# Nanobody variants against a Pseudomonas PrtN family protein

The target is a pyocin activator PrtN family protein from Pseudomonas.

Target sequence: MITTLERLTAKHNKEVLTLTEVREEYFQGITTKHLQRLMREGKVTLKVTQPYPGRRAPKVVHLADLADWLDELANSNKPAAHQAA

Starting nanobody, numbered sequentially along its chain: QVQLVESGGGLVQAGGSLRLSCAASGSVRGIFMKGWYRQAPGKERELVAAIRNSGRINYADSVKGRFTISRDNAKNTVYLQMNSLKPEDTAVYYCNFLRLRLSPKYLIEKDYWGKGTPVTVSS

In silico complex, binder last:
Amino acid sequence: MITTLERLTAKHNKEVLTLTEVREEYFQGITTKHLQRLMREGKVTLKVTQPYPGRRAPKVVHLADLADWLDELANSNKPAAHQAA
Amino acid sequence: QVQLVESGGGLVQAGGSLRLSCAASGSVRGIFMKGWYRQAPGKERELVAAIRNSGRINYADSVKGRFTISRDNAKNTVYLQMNSLKPEDTAVYYCNFLRLRLSPKYLIEKDYWGKGTPVTVSS
């Protein structure tokens, strides 16, 4: 069985996506501003980093962090028999 | 539908403690995150503490080391232990359960909120 990270790597063929790319691929029903609001409110806990300091540095998401978040989300939707207390 | 009932708020002197509880009824399938938000007069609602279904916990910087979030999944209840309270912690505290689902490329999100429980910390 292929891991989520392996699927994302094969799909995107890189290790890092910009926040804009993540929005376009996984959050098509909301704007980038809306997504950022959800992150500020703590509702989307996806880790976002900047490769260098500065207000103009791009905001990026490592595929490993995206994979972890997607797996966490999928586990929350599994039947109760599969959920650890 | 999920219905949330908070309890445990009130008036306390600075340095004191309170324990908030939030009991959920209804279907909790698909709940990704449970937590506490607060809103002081004239301010935006802010995250205080959240616990994800995985067990990962996040705290606001202003409450780290003083507040502890915990849960009892058998009772569908989430708790917030608030120690070393300061006047700056005065707010209405809201319980939130967040259902998230990714439907191929669309995030489907639904918040459930309690009515809020006031906490006042006097100096």

Every structure and binding outcome here is a computational prediction, not a measurement.

## 1. K105G and I108D

Together, these CDR3 swaps are predicted to weaken binding. They remove a positive charge and replace a hydrophobic side chain with an acid. Neither the variant nor its parent, the starting nanobody, can be placed reliably on the target, so contacts offer no explanation. Both swaps are dropped.

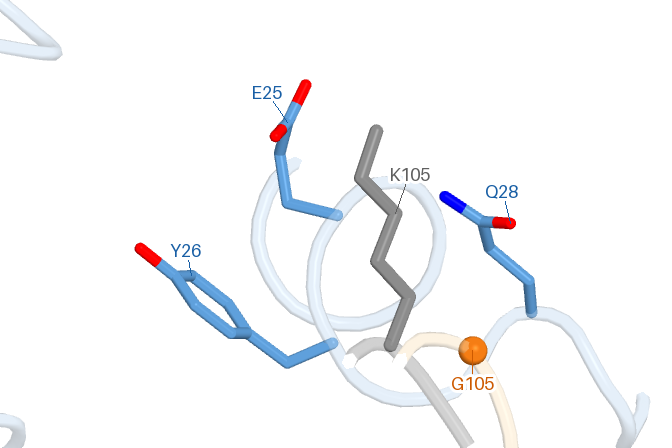
K105G near target Glu25, Tyr26 and Gln28, with the old side chain in gray, the new in orange and target residues in blue. These views use one predicted model apiece and draw its polar contacts as dashes; a bond that most other predictions lack is treated as absent in the text.

## 2. R101S

With R101S in CDR3, the modelled interaction stays about the same. A long, charged side chain becomes small and polar, but the binding position remains uncertain. The parent is unchanged.

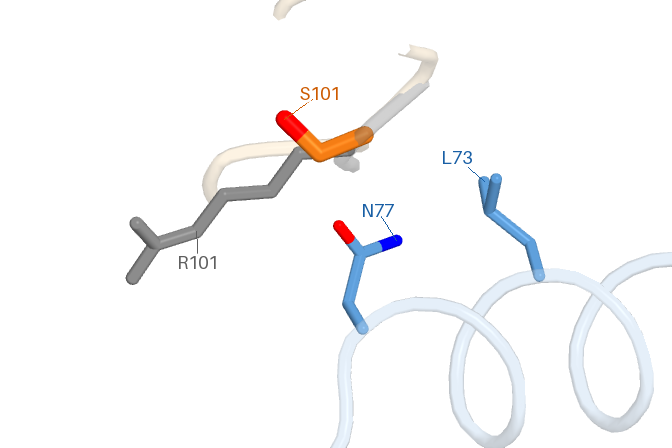
R101S near target Leu73 and Asn77.

## 3. G30L and E109D

Pairing G30L in CDR1 with E109D in CDR3 is expected to hurt. One swap replaces a flexible glycine and the other shortens an acid. Without a dependable pose, the cause is unclear, and neither is kept.

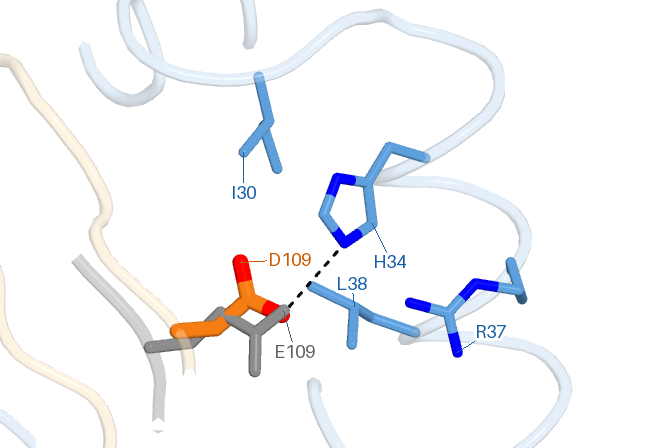
E109D near target Ile30, His34, Arg37 and Leu38.

## 4. G30L and L107R

When G30L accompanies the CDR3 swap L107R, the modelled interaction gets weaker. Arginine puts a charge in place of a hydrophobic side chain, but the pose is unresolved and the two effects cannot be separated. The starting nanobody remains the parent.

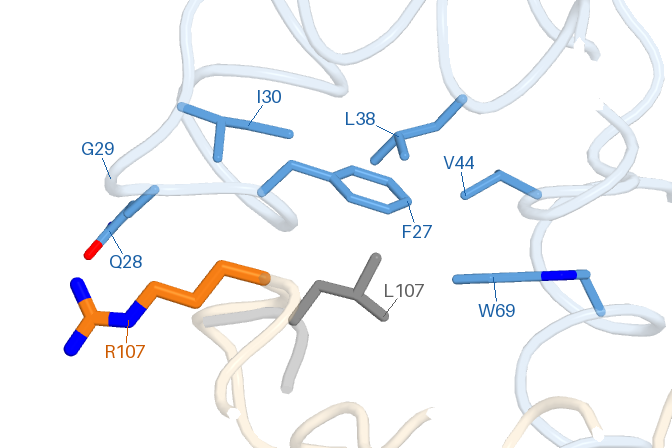
L107R near target Phe27, Gln28, Ile30, Leu38, Val44 and Trp69.

## 5. L107F

L107F in CDR3 is expected to make little difference. The variant does adopt a defined pose, unlike its parent: binder Phe107 lies against target Phe27, Ile30 and Trp69, and its backbone hydrogen-bonds to that of target Gln28. A ring suits these hydrophobic neighbors, but with no predicted gain, the swap is set aside.

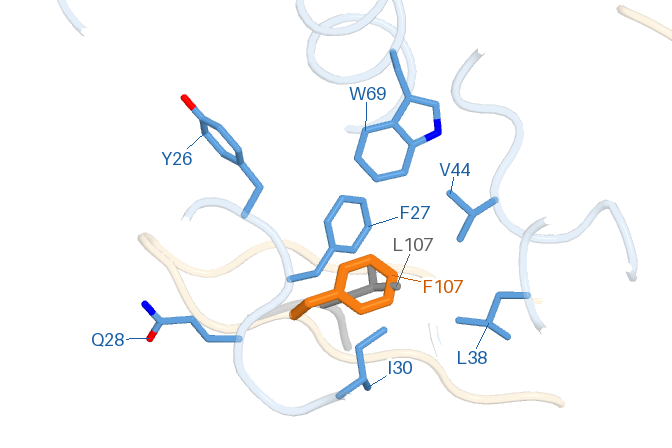
L107F near target Tyr26, Phe27, Gln28, Ile30, Leu38, Val44 and Trp69.

## 6. F32W, E109S and D111Y

Combining F32W in CDR1 with E109S and D111Y in CDR3 is predicted to weaken binding. A ring grows and two negative charges disappear, but the placement is too uncertain to show which matters. All three are discarded.

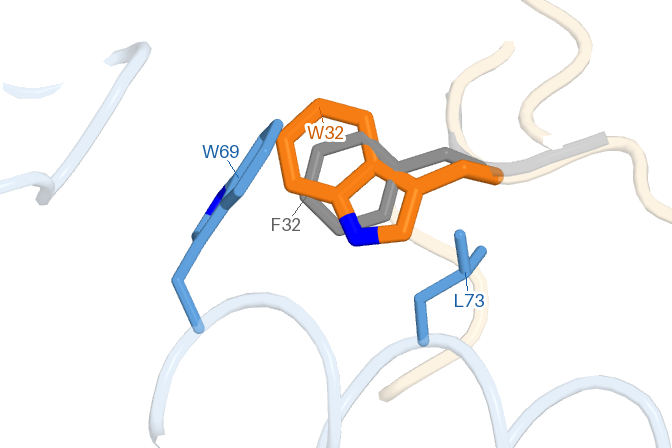
F32W near target Trp69 and Leu73, with the old binder laid onto the new pose.

## 7. Y106R

The CDR3 swap Y106R is expected to help. The nanobody now settles into a defined position, where its Arg106 only grazes target Tyr26 and Gln28. A flexible, charged side chain may suit the edge of an interface, though such light contact does not explain the gain. This variant becomes the parent.

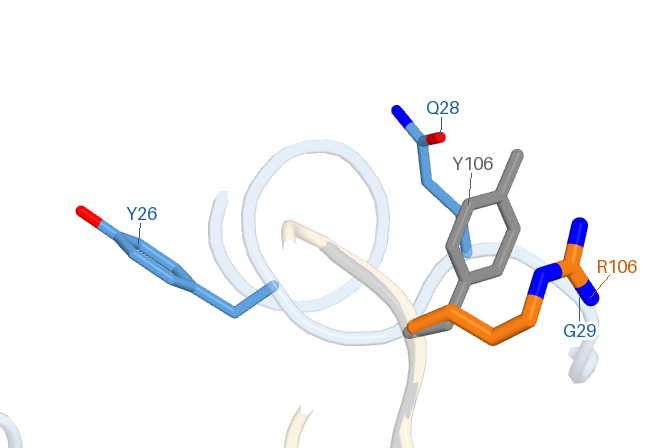
Y106R near target Tyr26, Gln28 and Gly29.

## 8. R52F and L98F

The modelled interaction gets stronger with R52F in CDR2 and L98F in CDR3. Binder Arg52 had a hydrogen bond to target Thr45 and a salt bridge to Glu72. Phe52 only rests against Thr45, but binder Arg56 takes over both polar bonds, which may offset the loss.

In CDR3, Phe98 keeps leucine's contact with target Lys43 and also reaches Leu38, plausibly covering more nonpolar surface. Both swaps carry forward, their separate contributions unknown.

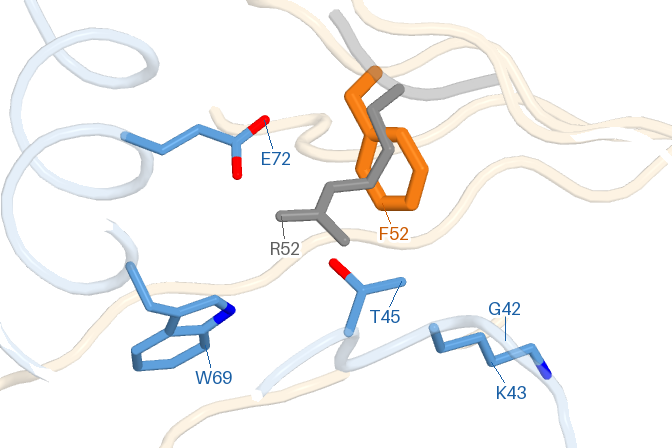
R52F near target Gly42, Lys43, Thr45, Trp69 and Glu72.

## 9. L100S

L100S in CDR3 is predicted to strengthen binding. Binder Leu100 sat against target Trp69 and Leu73, whereas Ser100 gives up those contacts and hydrogen-bonds through its backbone to Asn77. Binder Arg106 also gains packing with target Gln28, as does Glu109 with Leu38. A smaller side chain may let the whole loop seat better. The swap joins the parent.

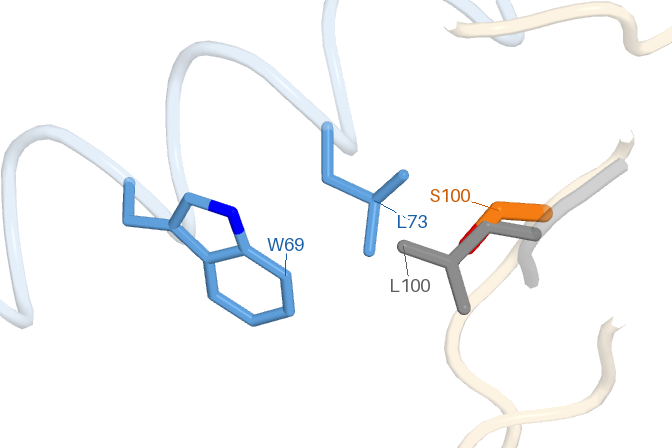
L100S near target Trp69 and Leu73.

## 10. G30R, M33L and E109Y

G30R and M33L in CDR1, together with E109Y in CDR3, are expected to help. Binder Arg30 leans on target Asn77, which glycine hardly reached, while Leu33 sits more loosely by target Lys43 than methionine did. Binder Tyr109 preserves glutamate's hydrogen bond to target His34 and its contact with Leu38, a hydrophobic neighbor that may prefer a ring to a charge.

Elsewhere, binder Asn53 gains a hydrogen bond to the backbone of target Asn75, and Arg56 lets go of target Thr45. All three swaps are kept, though none can be credited alone.

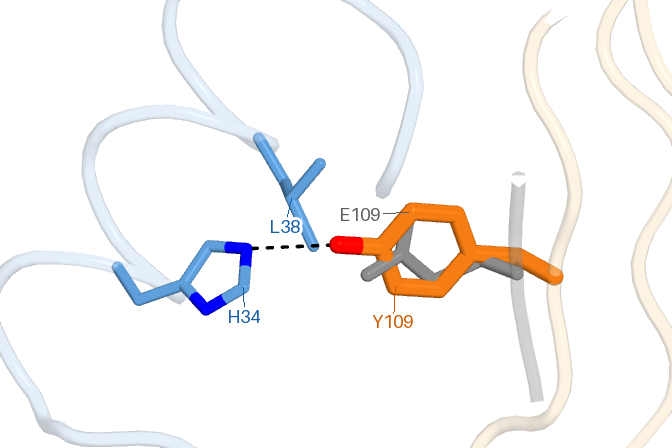
E109Y near target His34 and Leu38.

## 11. R29F, R30L and S100H

With R29F and R30L in CDR1 and S100H in CDR3, the modelled interaction gets much weaker. Binder position 29 has no stable target contact either way, and Leu30 still meets target Asn77. His100 touches target Leu73 but loses serine's backbone bond to Asn77, while binder Ser54 loses its hydrogen bond to target Glu72.

Bulk at position 100 may displace the loop, consistent with the leucine result, but this variant does not isolate that effect. The parent stands.

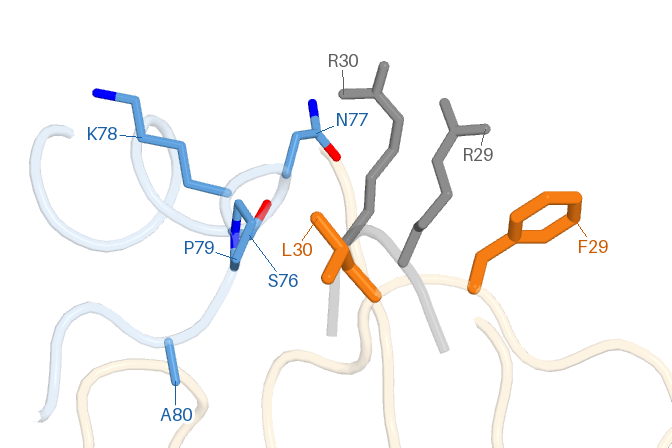
R30L and R29F near target Ser76, Asn77, Lys78, Pro79 and Ala80.

## 12. F32N

F32N in CDR1 is expected to hurt. Binder Phe32 spans target Thr45, Glu72, Leu73 and Ser76, but Asn32 retains only Ser76. Nearby, binder Arg30 loses target Asn77. A small amide probably cannot replace the ring's broad nonpolar surface, and phenylalanine stays.

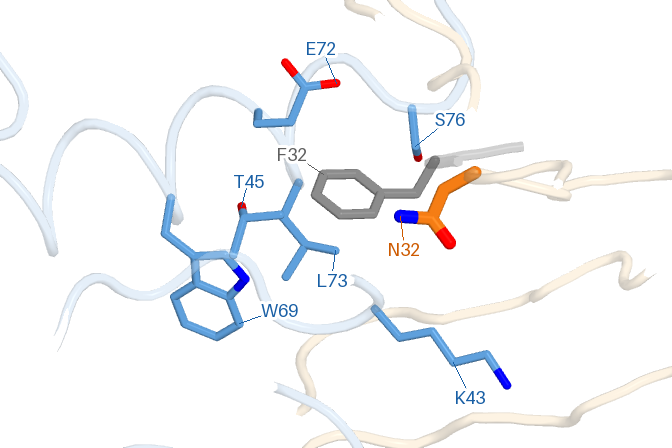
F32N near target Lys43, Thr45, Trp69, Glu72, Leu73 and Ser76.

## 13. R56N and D111I

R56N in CDR2 and D111I in CDR3 are predicted to weaken binding sharply. In the parent, binder Arg56 forms a salt bridge with target Glu72, and binder Asp111 forms one with target Lys43. The variant removes both charges and can no longer be positioned with confidence. One or both bridges probably anchor the nanobody, and the swaps are rejected.

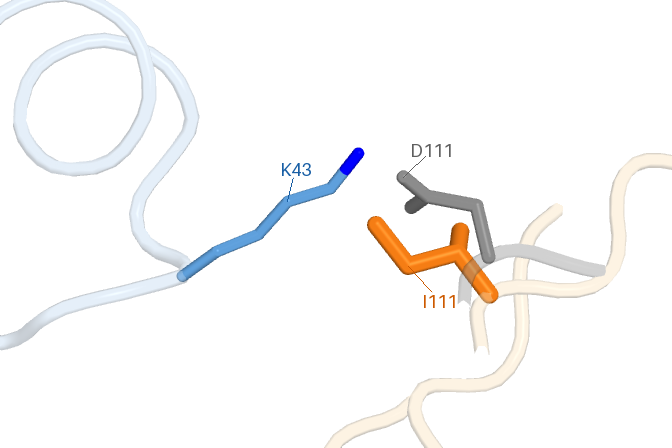
D111I near target Lys43, with the variant laid onto the parent's pose.

## 14. F32K

Under F32K in CDR1, the modelled interaction gets far weaker. Binder Lys32 touches target Ser76 and hydrogen-bonds to Asn77, but abandons phenylalanine's contacts with Thr45, Glu72 and Leu73. Binder Arg30 and Ser100 lose their hold on Asn77, and Asn53 loses its bond to the target Asn75 backbone. One new hydrogen bond seems a poor exchange for the ring's packing, so Phe32 remains.

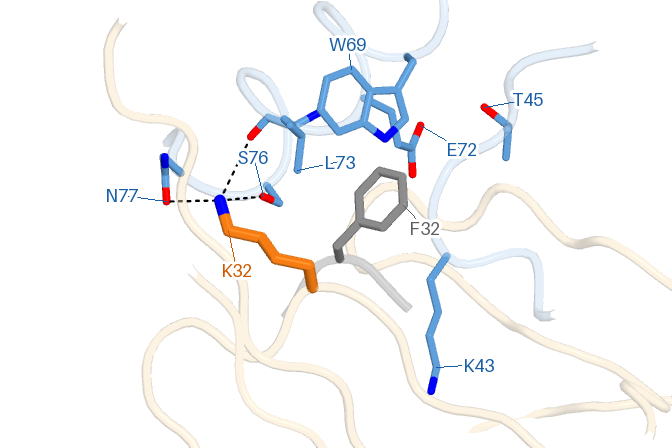
F32K near target Lys43, Thr45, Trp69, Glu72, Leu73, Ser76 and Asn77.

## 15. N53H and L107F

N53H in CDR2 with L107F in CDR3 is predicted to strengthen binding. Binder His53 trades asparagine's hydrogen bonds to target Asn75 for packing against it, and stays beside Ser76. Phe107 keeps leucine's backbone bond to target Tyr26 and its contacts with Phe27 and Trp69, while extending to Leu38, Val44 and Leu73. Binder Leu102 also gains target Trp69 and Leu73.

The ring appears to fill this hydrophobic patch more fully. However, L107F alone was neutral in the starting nanobody, so the gain may depend on His53 or the intervening swaps. Both enter the parent.

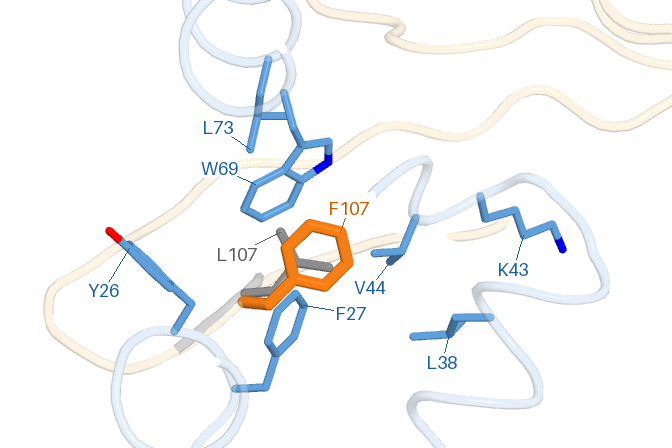
L107F near target Tyr26, Phe27, Leu38, Lys43, Val44, Trp69 and Leu73.

## 16. L33Y

The CDR1 swap L33Y is expected to hurt. Binder Leu33 only brushes target Gly42 and Lys43, while Tyr33 presses against Lys43. Packing is lost elsewhere, between binder Phe32 and target Ser76, Tyr37 and Glu41, and Tyr109 and His34. The larger side chain may nudge the nanobody out of position, and leucine is retained.

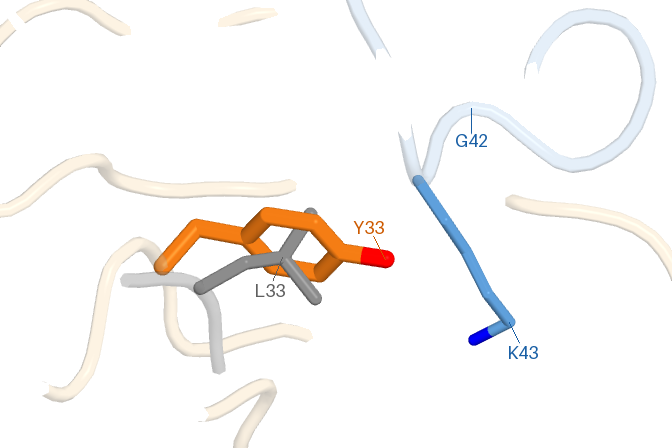
L33Y near target Gly42 and Lys43.

## What the target wants from a binder

The best design overall is variant 15, which carries G30R, M33L, R52F, N53H, L98F, L100S, Y106R, L107F and E109Y. Its modelled interaction is far stronger than that of the starting nanobody, and its interface is predicted with confidence.

Final sequence: QVQLVESGGGLVQAGGSLRLSCAASGSVRRIFLKGWYRQAPGKERELVAAIFHSGRINYADSVKGRFTISRDNAKNTVYLQMNSLKPEDTAVYYCNFFRSRLSPKRFIYKDYWGKGTPVTVSS

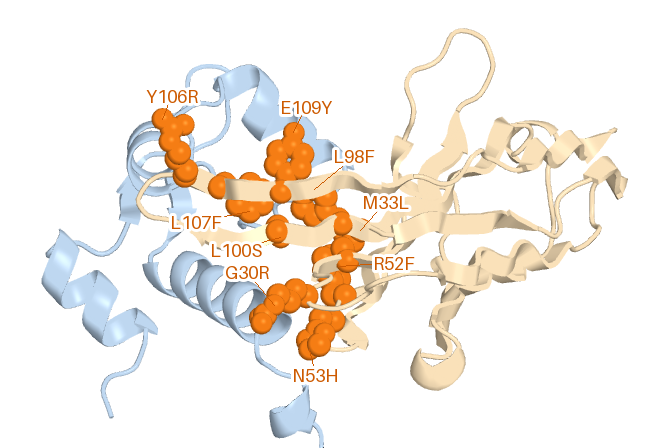
The final complex, with the target in pale blue, the binder in pale orange and side chains that differ from the start as orange spheres.

The predictions favor hydrophobic side chains over the target patch formed by Tyr26, Phe27, Leu38, Val44, Trp69 and Leu73, supplied here by binder Phe107 and Leu102. Phe32 covers the adjoining target helix at Glu72, Leu73 and Ser76. Further rings, at binder positions 52, 53, 98 and 109, meet target Thr45, Asn75, Lys43 and His34 respectively, though none was tested alone.

Around this packing, the models favor complementary charges: binder Arg56 with target Glu72, Asp111 with Lys43, and Lys105 with Glu25. CDR3 also bonds backbone to backbone with target residues 26 to 28, and framework Tyr37 hydrogen-bonds to the backbone of target Glu41. A small serine is preferred at binder position 100, and arginine at 106.

The predictions argue against asparagine or lysine at binder position 32, tyrosine at 33, bulk at 100, and removing the charges at 56 and 111 together.